Interviewer: What is the target, and where is its site?

Designer: It is a tetratricopeptide repeat protein from Streptomyces, possibly just one domain. The site spans several helices and a short loop, mixing charged side chains, hydrophobic patches and exposed backbone.

Interviewer: The target sequence is: MLSRHNLASALARQGEHAEAARLLQQALDDHARVLGVTHPHTLASRDSLGLALDAMGEHAEAVRLHRQTLDDRIRVLGSNHPATSTSRHILASALARMGEREEAVRLATTDPR

The starting antibody Fv, numbered sequentially along each chain, is: VH: QVQLQESGPGLVAPSQSLSITCTVSGFSLTSYNVNWVRQPPGKGLEWLGMILSNGNTNYNSALKSRLSISKDNSKSQVFLKMNSLHTDDTARYYCARLFLGAMNYWGQGTTVTVSS VL: DIVLTQSPASLSASVGETVTITCRASGNINEMVAWYQQKQGKSPQLLVYYADRLADGVPSRFSGSGSGTQYSLKINSLQPDDFGSYYCQHRSRTFTFGGGTKLEIK

The predicted pose of the binder on its target:
């Protein structure tokens, strides 16, 4: 699980985003099954998968994953937690790349609350 | 609902150019990558190329010198152009939306016959 | 360049049987494999992606497996509606399809 995530990060740094995304999907599935869907390692894998998808132009799927992570972090950690704030910024960036500028701005200005 | 629909010339003479339009609905071309795939009669699938959400393109290396893929995001249209047609370019031409390394929505395809 | 070789090229089987179609790659493709079904006169439809993940709406009697250079699509309890052609596909920066397998129901 962790070594699969680390390999994916190395591949992403090398620009191999498609292979990174496949490994991150596997890591996400394994973490969700073993650790739970809202475990920090599961959420980190989902974040990394969304970033790899964004790098490959699959912005709508990236937004879906980042919105799911934001919703999970709000529920588990609360709206004011630093990790939740990170999720808002990640989602706002993905929305901006998808062309949803008004929602991207609203999310960015909600944080730092 | 996601839809893709190809529109092409039907019959084209050899040495001329082919132009096909893929009109999409239910998704934005700034959020998804679109592929072109063809299938000669009675034969298998051949990938032609892809246009990314940002407008960058990747092509089948064997066909690269003859292919051009472009799009108009505001019209929800993707365009395939192929130059210097041969009779073996006769095929059904598809556009398809990329999802996680695979093509999860396909158009119905349009048949192009290259014949004198 | 990766070449995908499907086998068999054609296959006949009876309703209710289990069949397996294989896709062999000329090099390691790291489970970046999809499978498609194409019924006569219709567009291809996605069955499996990332080697073993079932696409939405695909019946669970379809399954994909494999690693490295060897991949398979398995169809349990073959139904009359399953006849047609099947293609594997690999993705890198570009895309490659296998040559296809025609499944005929006895």
């Amino acid at each position: 699980m962790l070594s699969r995530h680390n390999l994916a990060s190395a591949l992403a740094r090398q620009g191999e985003h498609a292979e990174a995304a496949r490994l991150l999907q596997q890591a996400l599935d394994d973490h969700a099954r073993v650790l739970g869907v809202t475990h920090p390692h599961t959420l980190a894998s989902r974040d990394s998968l969304g970033l790899a998808l964004d790098a490959m132009g699959e912005h709508a799927e990236a937004v879906r994953l980042h919105r799911q992570t934001l919703d999970d972090r709000i529920r588990v950690l609360g709206s004011n937690h630093p990790a939740t704030s990170t999720s808002r910024h990640i989602l706002a960036s993905a929305l901006a790349r998808m062309g949803e500028r008004e929602e991207a701005v609203r999310l960015a200005t909600t944080d730092p609350r | 609902q996601v839809q893709l629909q190809e529109s092409g010339p039907g019959l084209v003479a050899p040495s001329q150019s082919l132009s096909i339009t893929c009109t999409v609905s239910g998704f934005s071309l700034t959020s998804y990558n679109v592929n072109w795939v063809r299938q000669p009669p009675g034969k298998g699938l051949e990938w032609l190329g892809m246009i990314l959400s940002n407008g960058n393109t990747n092509y089948n290396s064997a066909l690269k010198s003859r292919l051009s893929i472009s799009k108009d995001n505001s019209k929800s249209q993707v365009f395939l152009k192929m130059n210097s047609l041969h009779t073996d370019d006769t095929a059904r031409y598809y556009c398809a939306r990329l999802f996680l390394g695979a093509m999860n929505y396909w158009g119905q395809g349009t048949t192009v016959t290259v014949s004198s | 360049d990766i070449v995908l070789t499907q086998s068999p090229a054609s296959l006949s089987a009876s309703v209710g049987e289990t069949v397996t179609i294989t896709c062999r790659a000329s090099g390691n493709i790291n489970e970046m494999v999809a499978w498609y079904q194409q019924k006569q006169g219709k567009s291809p439809q996605l069955l499996v992606y990332y080697a073993d993940r079932l696409a939405d709406g695909v019946p669970s009697r379809f399954s994909g497996s494999g690693s490295g250079t060897q991949y398979s699509l398995k169809i349990n309890s073959l139904q009359p509606d399953d006849f047609g052609s099947y293609y594997c596909q690999h993705r890198s920066r570009t895309f490659t399809f296998g040559g296809g397998t025609k499944l005929e129901i006895k």

What kind of evidence do we have?

Designer: All structures and binding effects here are computed, and would take experiments to confirm.

Interviewer: Each round edits the template, the best design so far. Is heavy-chain L98A neutral for binding?

Designer: No, it is predicted to be highly detrimental. This CDR-H3 leucine only grazes target E58, yet alanine leaves no reliably placed complex. That contact doesn't explain the loss; perhaps leucine supports the loop's shape.

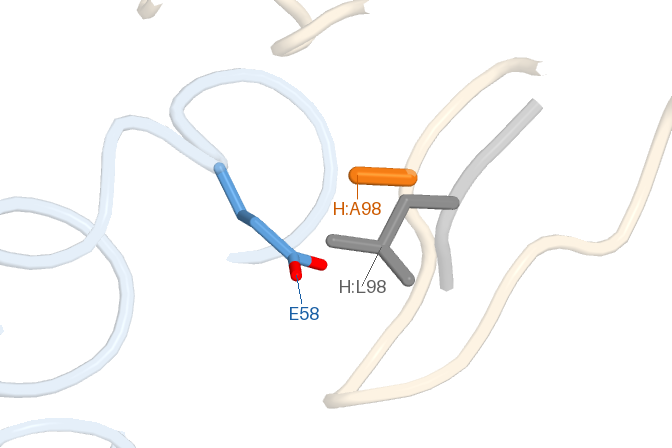
Heavy-chain L98A beside target E58, with the old side chain gray, the new orange and target residues blue. Here and below, any dashes link polar atoms that lie close in one sampled model; the text goes by what most predictions agree on, which may be fewer bonds.

Interviewer: Where does light-chain N30K land relative to the template?

Designer: Above it in predicted binding, so it becomes the template. In CDR-L1, asparagine's hydrogen bond to target E19 gives way to a lysine salt bridge, while the backbone bond to target R22 stays. Pairing opposite charges probably helps.

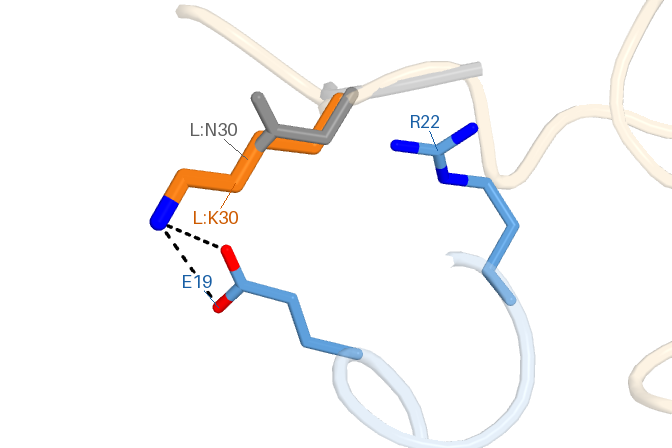
Light-chain N30K with target E19 and R22.

Interviewer: Explain what light-chain Y50R+R53A does to binding.

Designer: It severely impairs predicted binding. In CDR-L2, Y50 rests against target R22 and Q25, while light-chain R53 touches Q25 and forms a salt bridge with target D29. The variant has no dependable binding geometry, and this round cannot apportion blame.

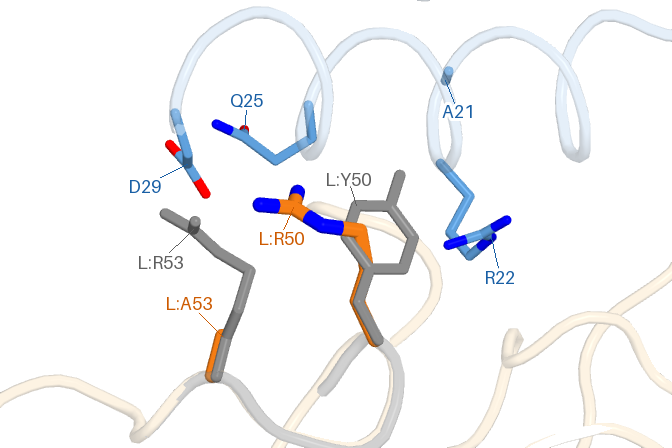
Light-chain Y50R+R53A, overlaid on the template's pose, with target R22, Q25 and D29.

Interviewer: Does heavy-chain N33R sacrifice binding strength?

Designer: Yes, a great deal, by prediction. This CDR-H1 asparagine hydrogen-bonds to the backbone of target M56 and lies against G57. Arginine yields no trustworthy placement, plausibly because it is too long for such a close approach.

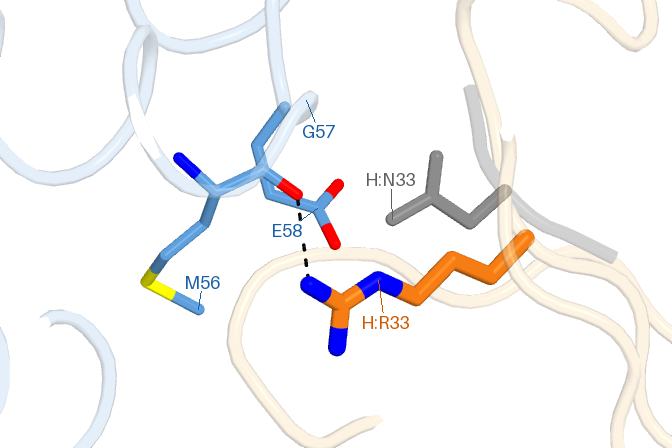
Heavy-chain N33R with target M56, G57 and E58.

Interviewer: Claim: light-chain Y50W binds better than the template. Agree or disagree?

Designer: Disagree; it is expected to bind worse. Tryptophan keeps tyrosine's contacts with target R22 and Q25 and adds A21, but light-chain M32 loses contact with target E19. The larger ring may disturb neighboring packing.

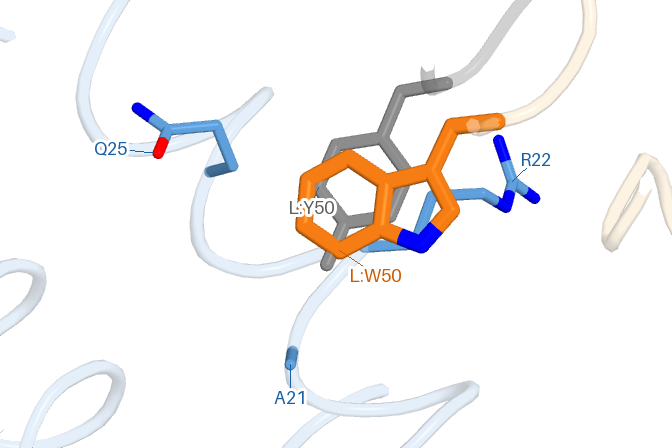
Light-chain Y50W with target A21, R22 and Q25.

Interviewer: Is light-chain Y50R alone a neutral edit?

Designer: No, its computed effect is very harmful, even with light-chain R53 retained. Where tyrosine lay against target R22 and Q25, no convincing arrangement emerges. Trading a ring for a positive charge beside R22 may cost packing and add repulsion.

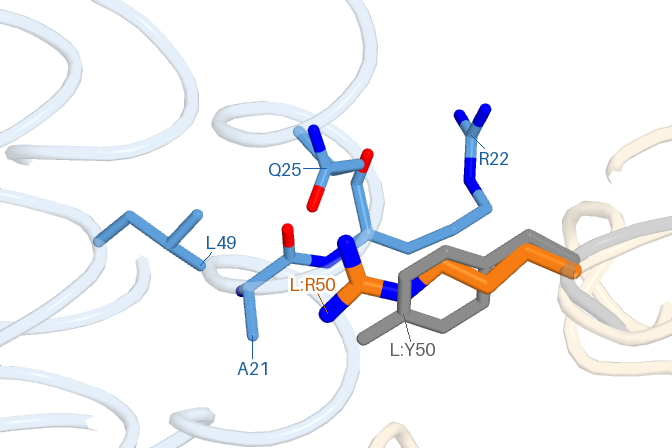
Light-chain Y50R, overlaid on the template's pose, with target A21, R22, Q25 and L49.

Interviewer: Where does heavy-chain S31G stand against the template?

Designer: Above it in the predictions, and it is carried forward. This CDR-H1 position gives up serine's packing against target A60 and M98 but keeps its backbone hydrogen bonds to H59 and A60. Heavy-chain T30 gains packing against target M98, suggesting that glycine lets the loop settle more comfortably.

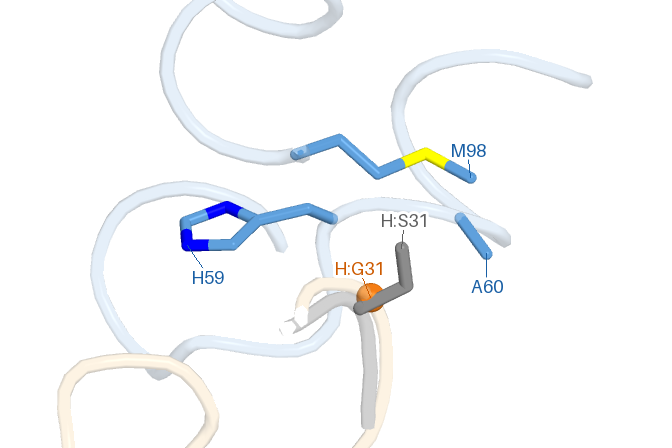
Heavy-chain S31G with target H59, A60 and M98.

Interviewer: Explain what heavy-chain N33R does on this template.

Designer: It again sharply impairs predicted binding. Asparagine's contacts with target M56 and G57 give way to an uncertain placement, so the nearby glycine apparently makes no room for arginine.

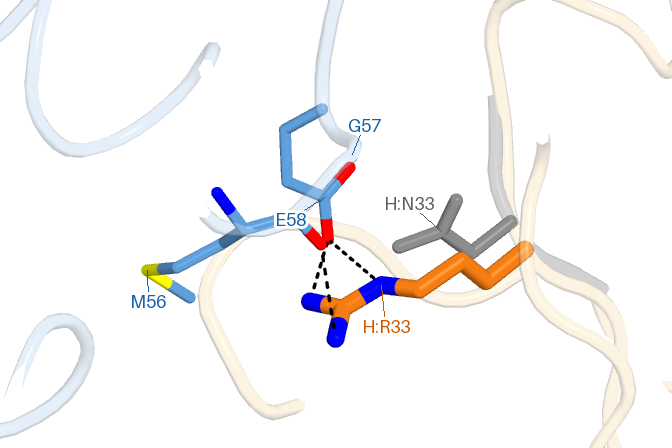
Heavy-chain N33R beside target M56, G57 and E58.

Interviewer: Does heavy-chain G31P sacrifice binding strength?

Designer: Yes, the modelled loss is large. Proline contacts target H59, A60 and M98 but loses glycine's backbone bond to A60. Heavy-chain T30 loses its hold on target M98, although heavy-chain S53 gains a hydrogen bond to target H59. Proline's rigidity and missing amide hydrogen probably suit this backbone pairing poorly.

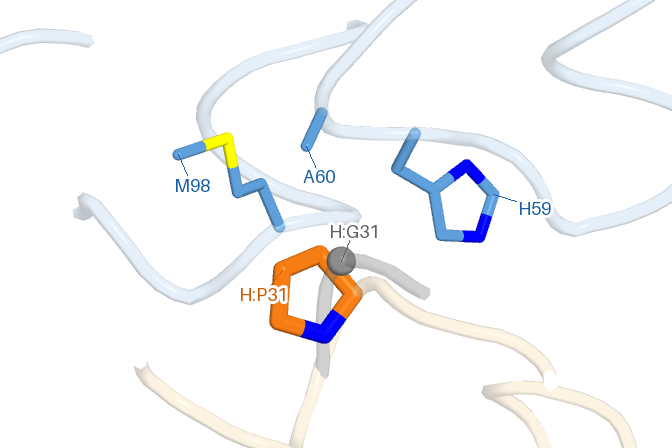
Heavy-chain G31P with target H59, A60 and M98.

Interviewer: Claim: heavy-chain Y32L improves on the template. Do you agree?

Designer: No, predicted binding is worse. This CDR-H1 tyrosine sits against target A60, whereas leucine only brushes G57. Heavy-chain S53 gains a hydrogen bond to target H59, apparently too little to replace the ring's packing.

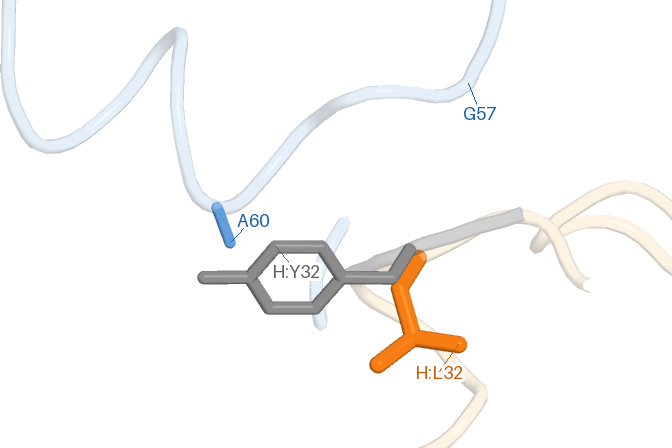
Heavy-chain Y32L with target G57 and A60.

Interviewer: Is heavy-chain L100R + light-chain Y50W neutral?

Designer: No, it is predicted to be beneficial, and both edits enter the template. In CDR-H3, arginine keeps leucine's packing against target L53 and backbone bond to E58. It adds a hydrogen bond to target Q25 and a salt bridge to E61, despite positive target R64 nearby. Tryptophan again adds target A21 to its contacts.

Elsewhere, heavy-chain L98 loses packing with target E58, light-chain R91 with target A18, and light-chain K30 loses its backbone bond to target R22. Since tryptophan alone hurts an earlier template, arginine probably drives the gain, though the two may cooperate.

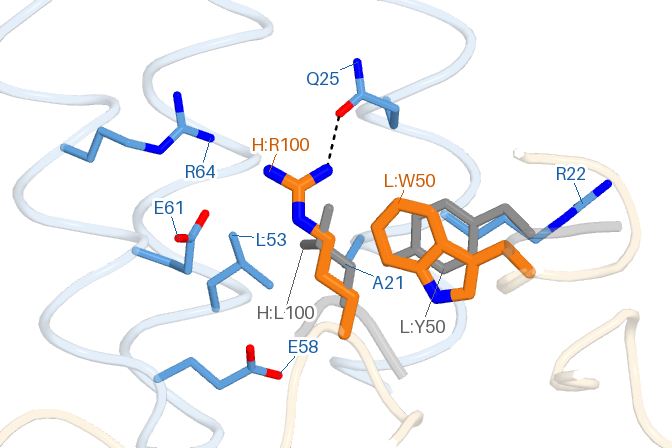
Heavy-chain L100R + light-chain Y50W with target A21, R22, Q25, L53, E58, E61 and R64.

Interviewer: Where does heavy-chain S53N land?

Designer: Below the template in computed binding. This CDR-H2 serine touches target G57 and hydrogen-bonds to its backbone; asparagine merely skims G57, H59 and R97. Heavy-chain G31 and N33 also lose their bonds to target H59 and M56, respectively, so the extra bulk may displace neighbors.

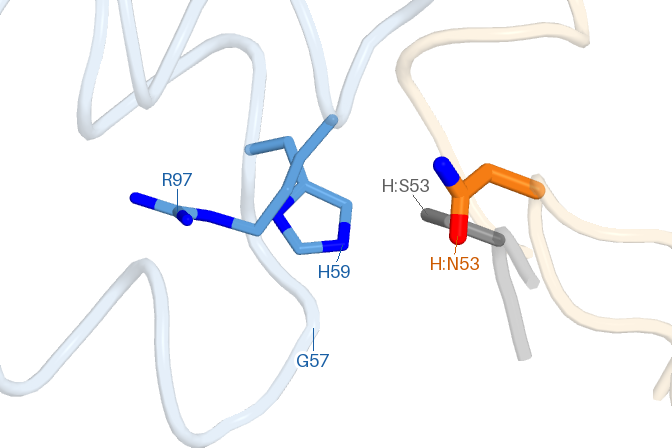
Heavy-chain S53N with target G57, H59 and R97.

Interviewer: Explain how heavy-chain G31N+L98M affects binding.

Designer: It greatly weakens predicted binding. Asparagine gains packing against target A60 and M98 but drops the backbone bond to A60. Methionine, like leucine, hardly reaches target E58. Heavy-chain N33 and F99 lose packing with target G57 and E61, respectively. Neither edit's effect is isolated.

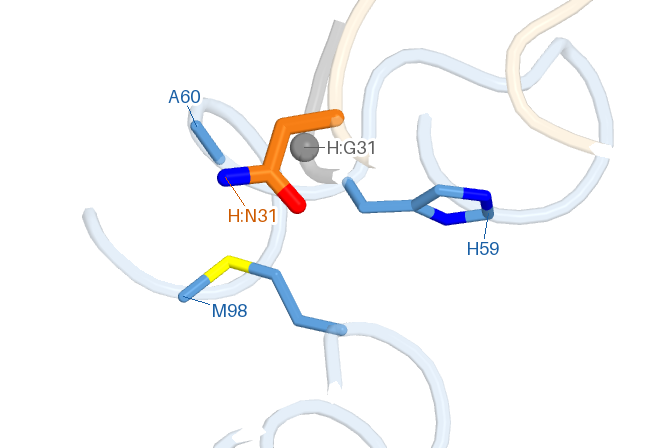
Heavy-chain G31N with target H59, A60 and M98.

Interviewer: Does heavy-chain Y32T + light-chain W50Q cost binding strength?

Designer: Yes, it is expected to. Threonine only grazes target G57 and A60, where tyrosine rested against A60. Glutamine keeps target R22 but loses tryptophan's contacts with A21 and Q25. Losing either ring, or both, could be responsible.

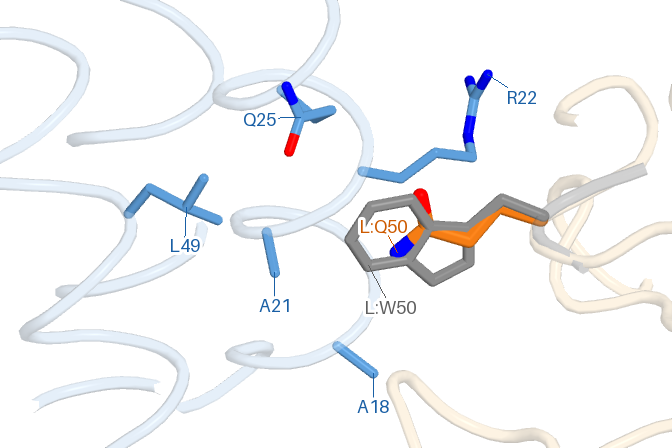
Light-chain W50Q with target A21, R22 and Q25.

Interviewer: Claim: heavy-chain R100F makes a better binder. Agree or disagree?

Designer: Disagree; modelled binding is worse. Phenylalanine keeps the contacts with target L53 and E58 and lies against E61, but loses the salt bridge and the bond to Q25. New hydrogen bonds from heavy-chain Y32 to target E61 and heavy-chain S53 to target H59 apparently cannot compensate, suggesting arginine's charged tip matters.

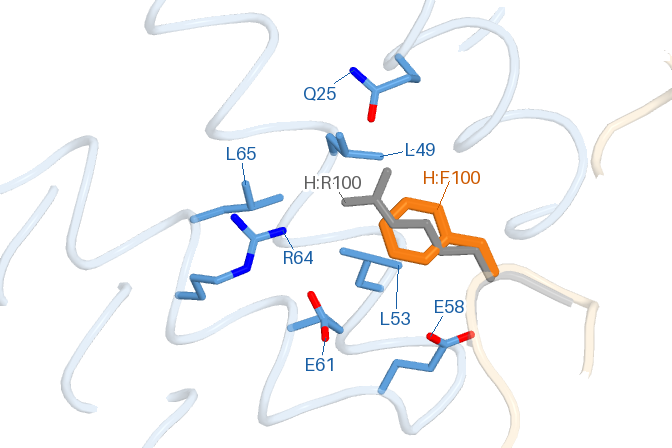
Heavy-chain R100F with target Q25, L53, E58 and E61.

Interviewer: Is heavy-chain G31Y neutral as far as binding goes?

Designer: No, it is predicted to be strongly detrimental. Tyrosine contacts target M98 and hydrogen-bonds to target E100, but both of glycine's backbone bonds disappear. Heavy-chain T30 loses its bond to target M98, and heavy-chain N33 switches its bond from target M56 to G57. Despite some added contacts elsewhere, the bulky ring seems to push the loop out of register.

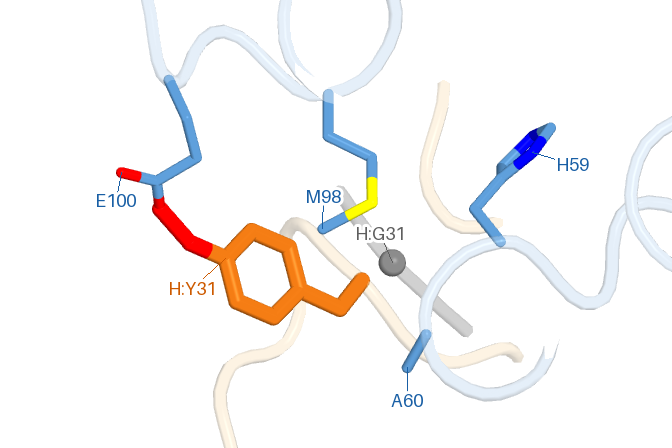
Heavy-chain G31Y with target H59, A60, M98 and E100.

Interviewer: Which design is best overall?

Designer: The one carrying heavy-chain S31G+L100R and light-chain N30K+Y50W. It is predicted to bind far better than the start, with a confidently modelled interface.

Its sequence is: VH: QVQLQESGPGLVAPSQSLSITCTVSGFSLTGYNVNWVRQPPGKGLEWLGMILSNGNTNYNSALKSRLSISKDNSKSQVFLKMNSLHTDDTARYYCARLFRGAMNYWGQGTTVTVSS VL: DIVLTQSPASLSASVGETVTITCRASGNIKEMVAWYQQKQGKSPQLLVYWADRLADGVPSRFSGSGSGTQYSLKINSLQPDDFGSYYCQHRSRTFTFGGGTKLEIK

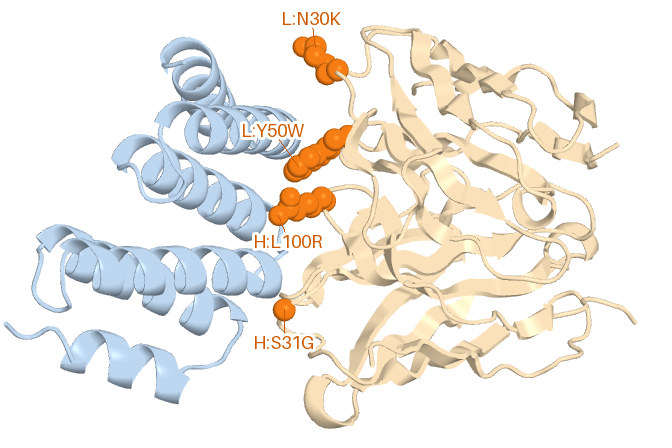
The final complex, with the target pale blue, the binder pale orange and side chains that differ from the start as orange spheres.

Interviewer: What does this target want from a binder?

Designer: The predictions favor a close fit to the target backbone from M56 to A60. On the heavy chain, that means glycine at 31, tyrosine at 32, and compact hydrogen-bonding side chains at N33 and S53. They also favor positive charges facing glutamates: light-chain K30 at target E19, and heavy-chain R100 at target E61. Light-chain position 50 does best with an aromatic ring against target R22 and Q25, though tryptophan comes out ahead only together with heavy-chain R100.

They disfavor bulk or proline at heavy-chain 31, arginine at heavy-chain 33 or light-chain 50, and trimming heavy-chain L98 to alanine. Extra side-chain contacts appear a poor trade for the hydrogen bonds to this target's backbone.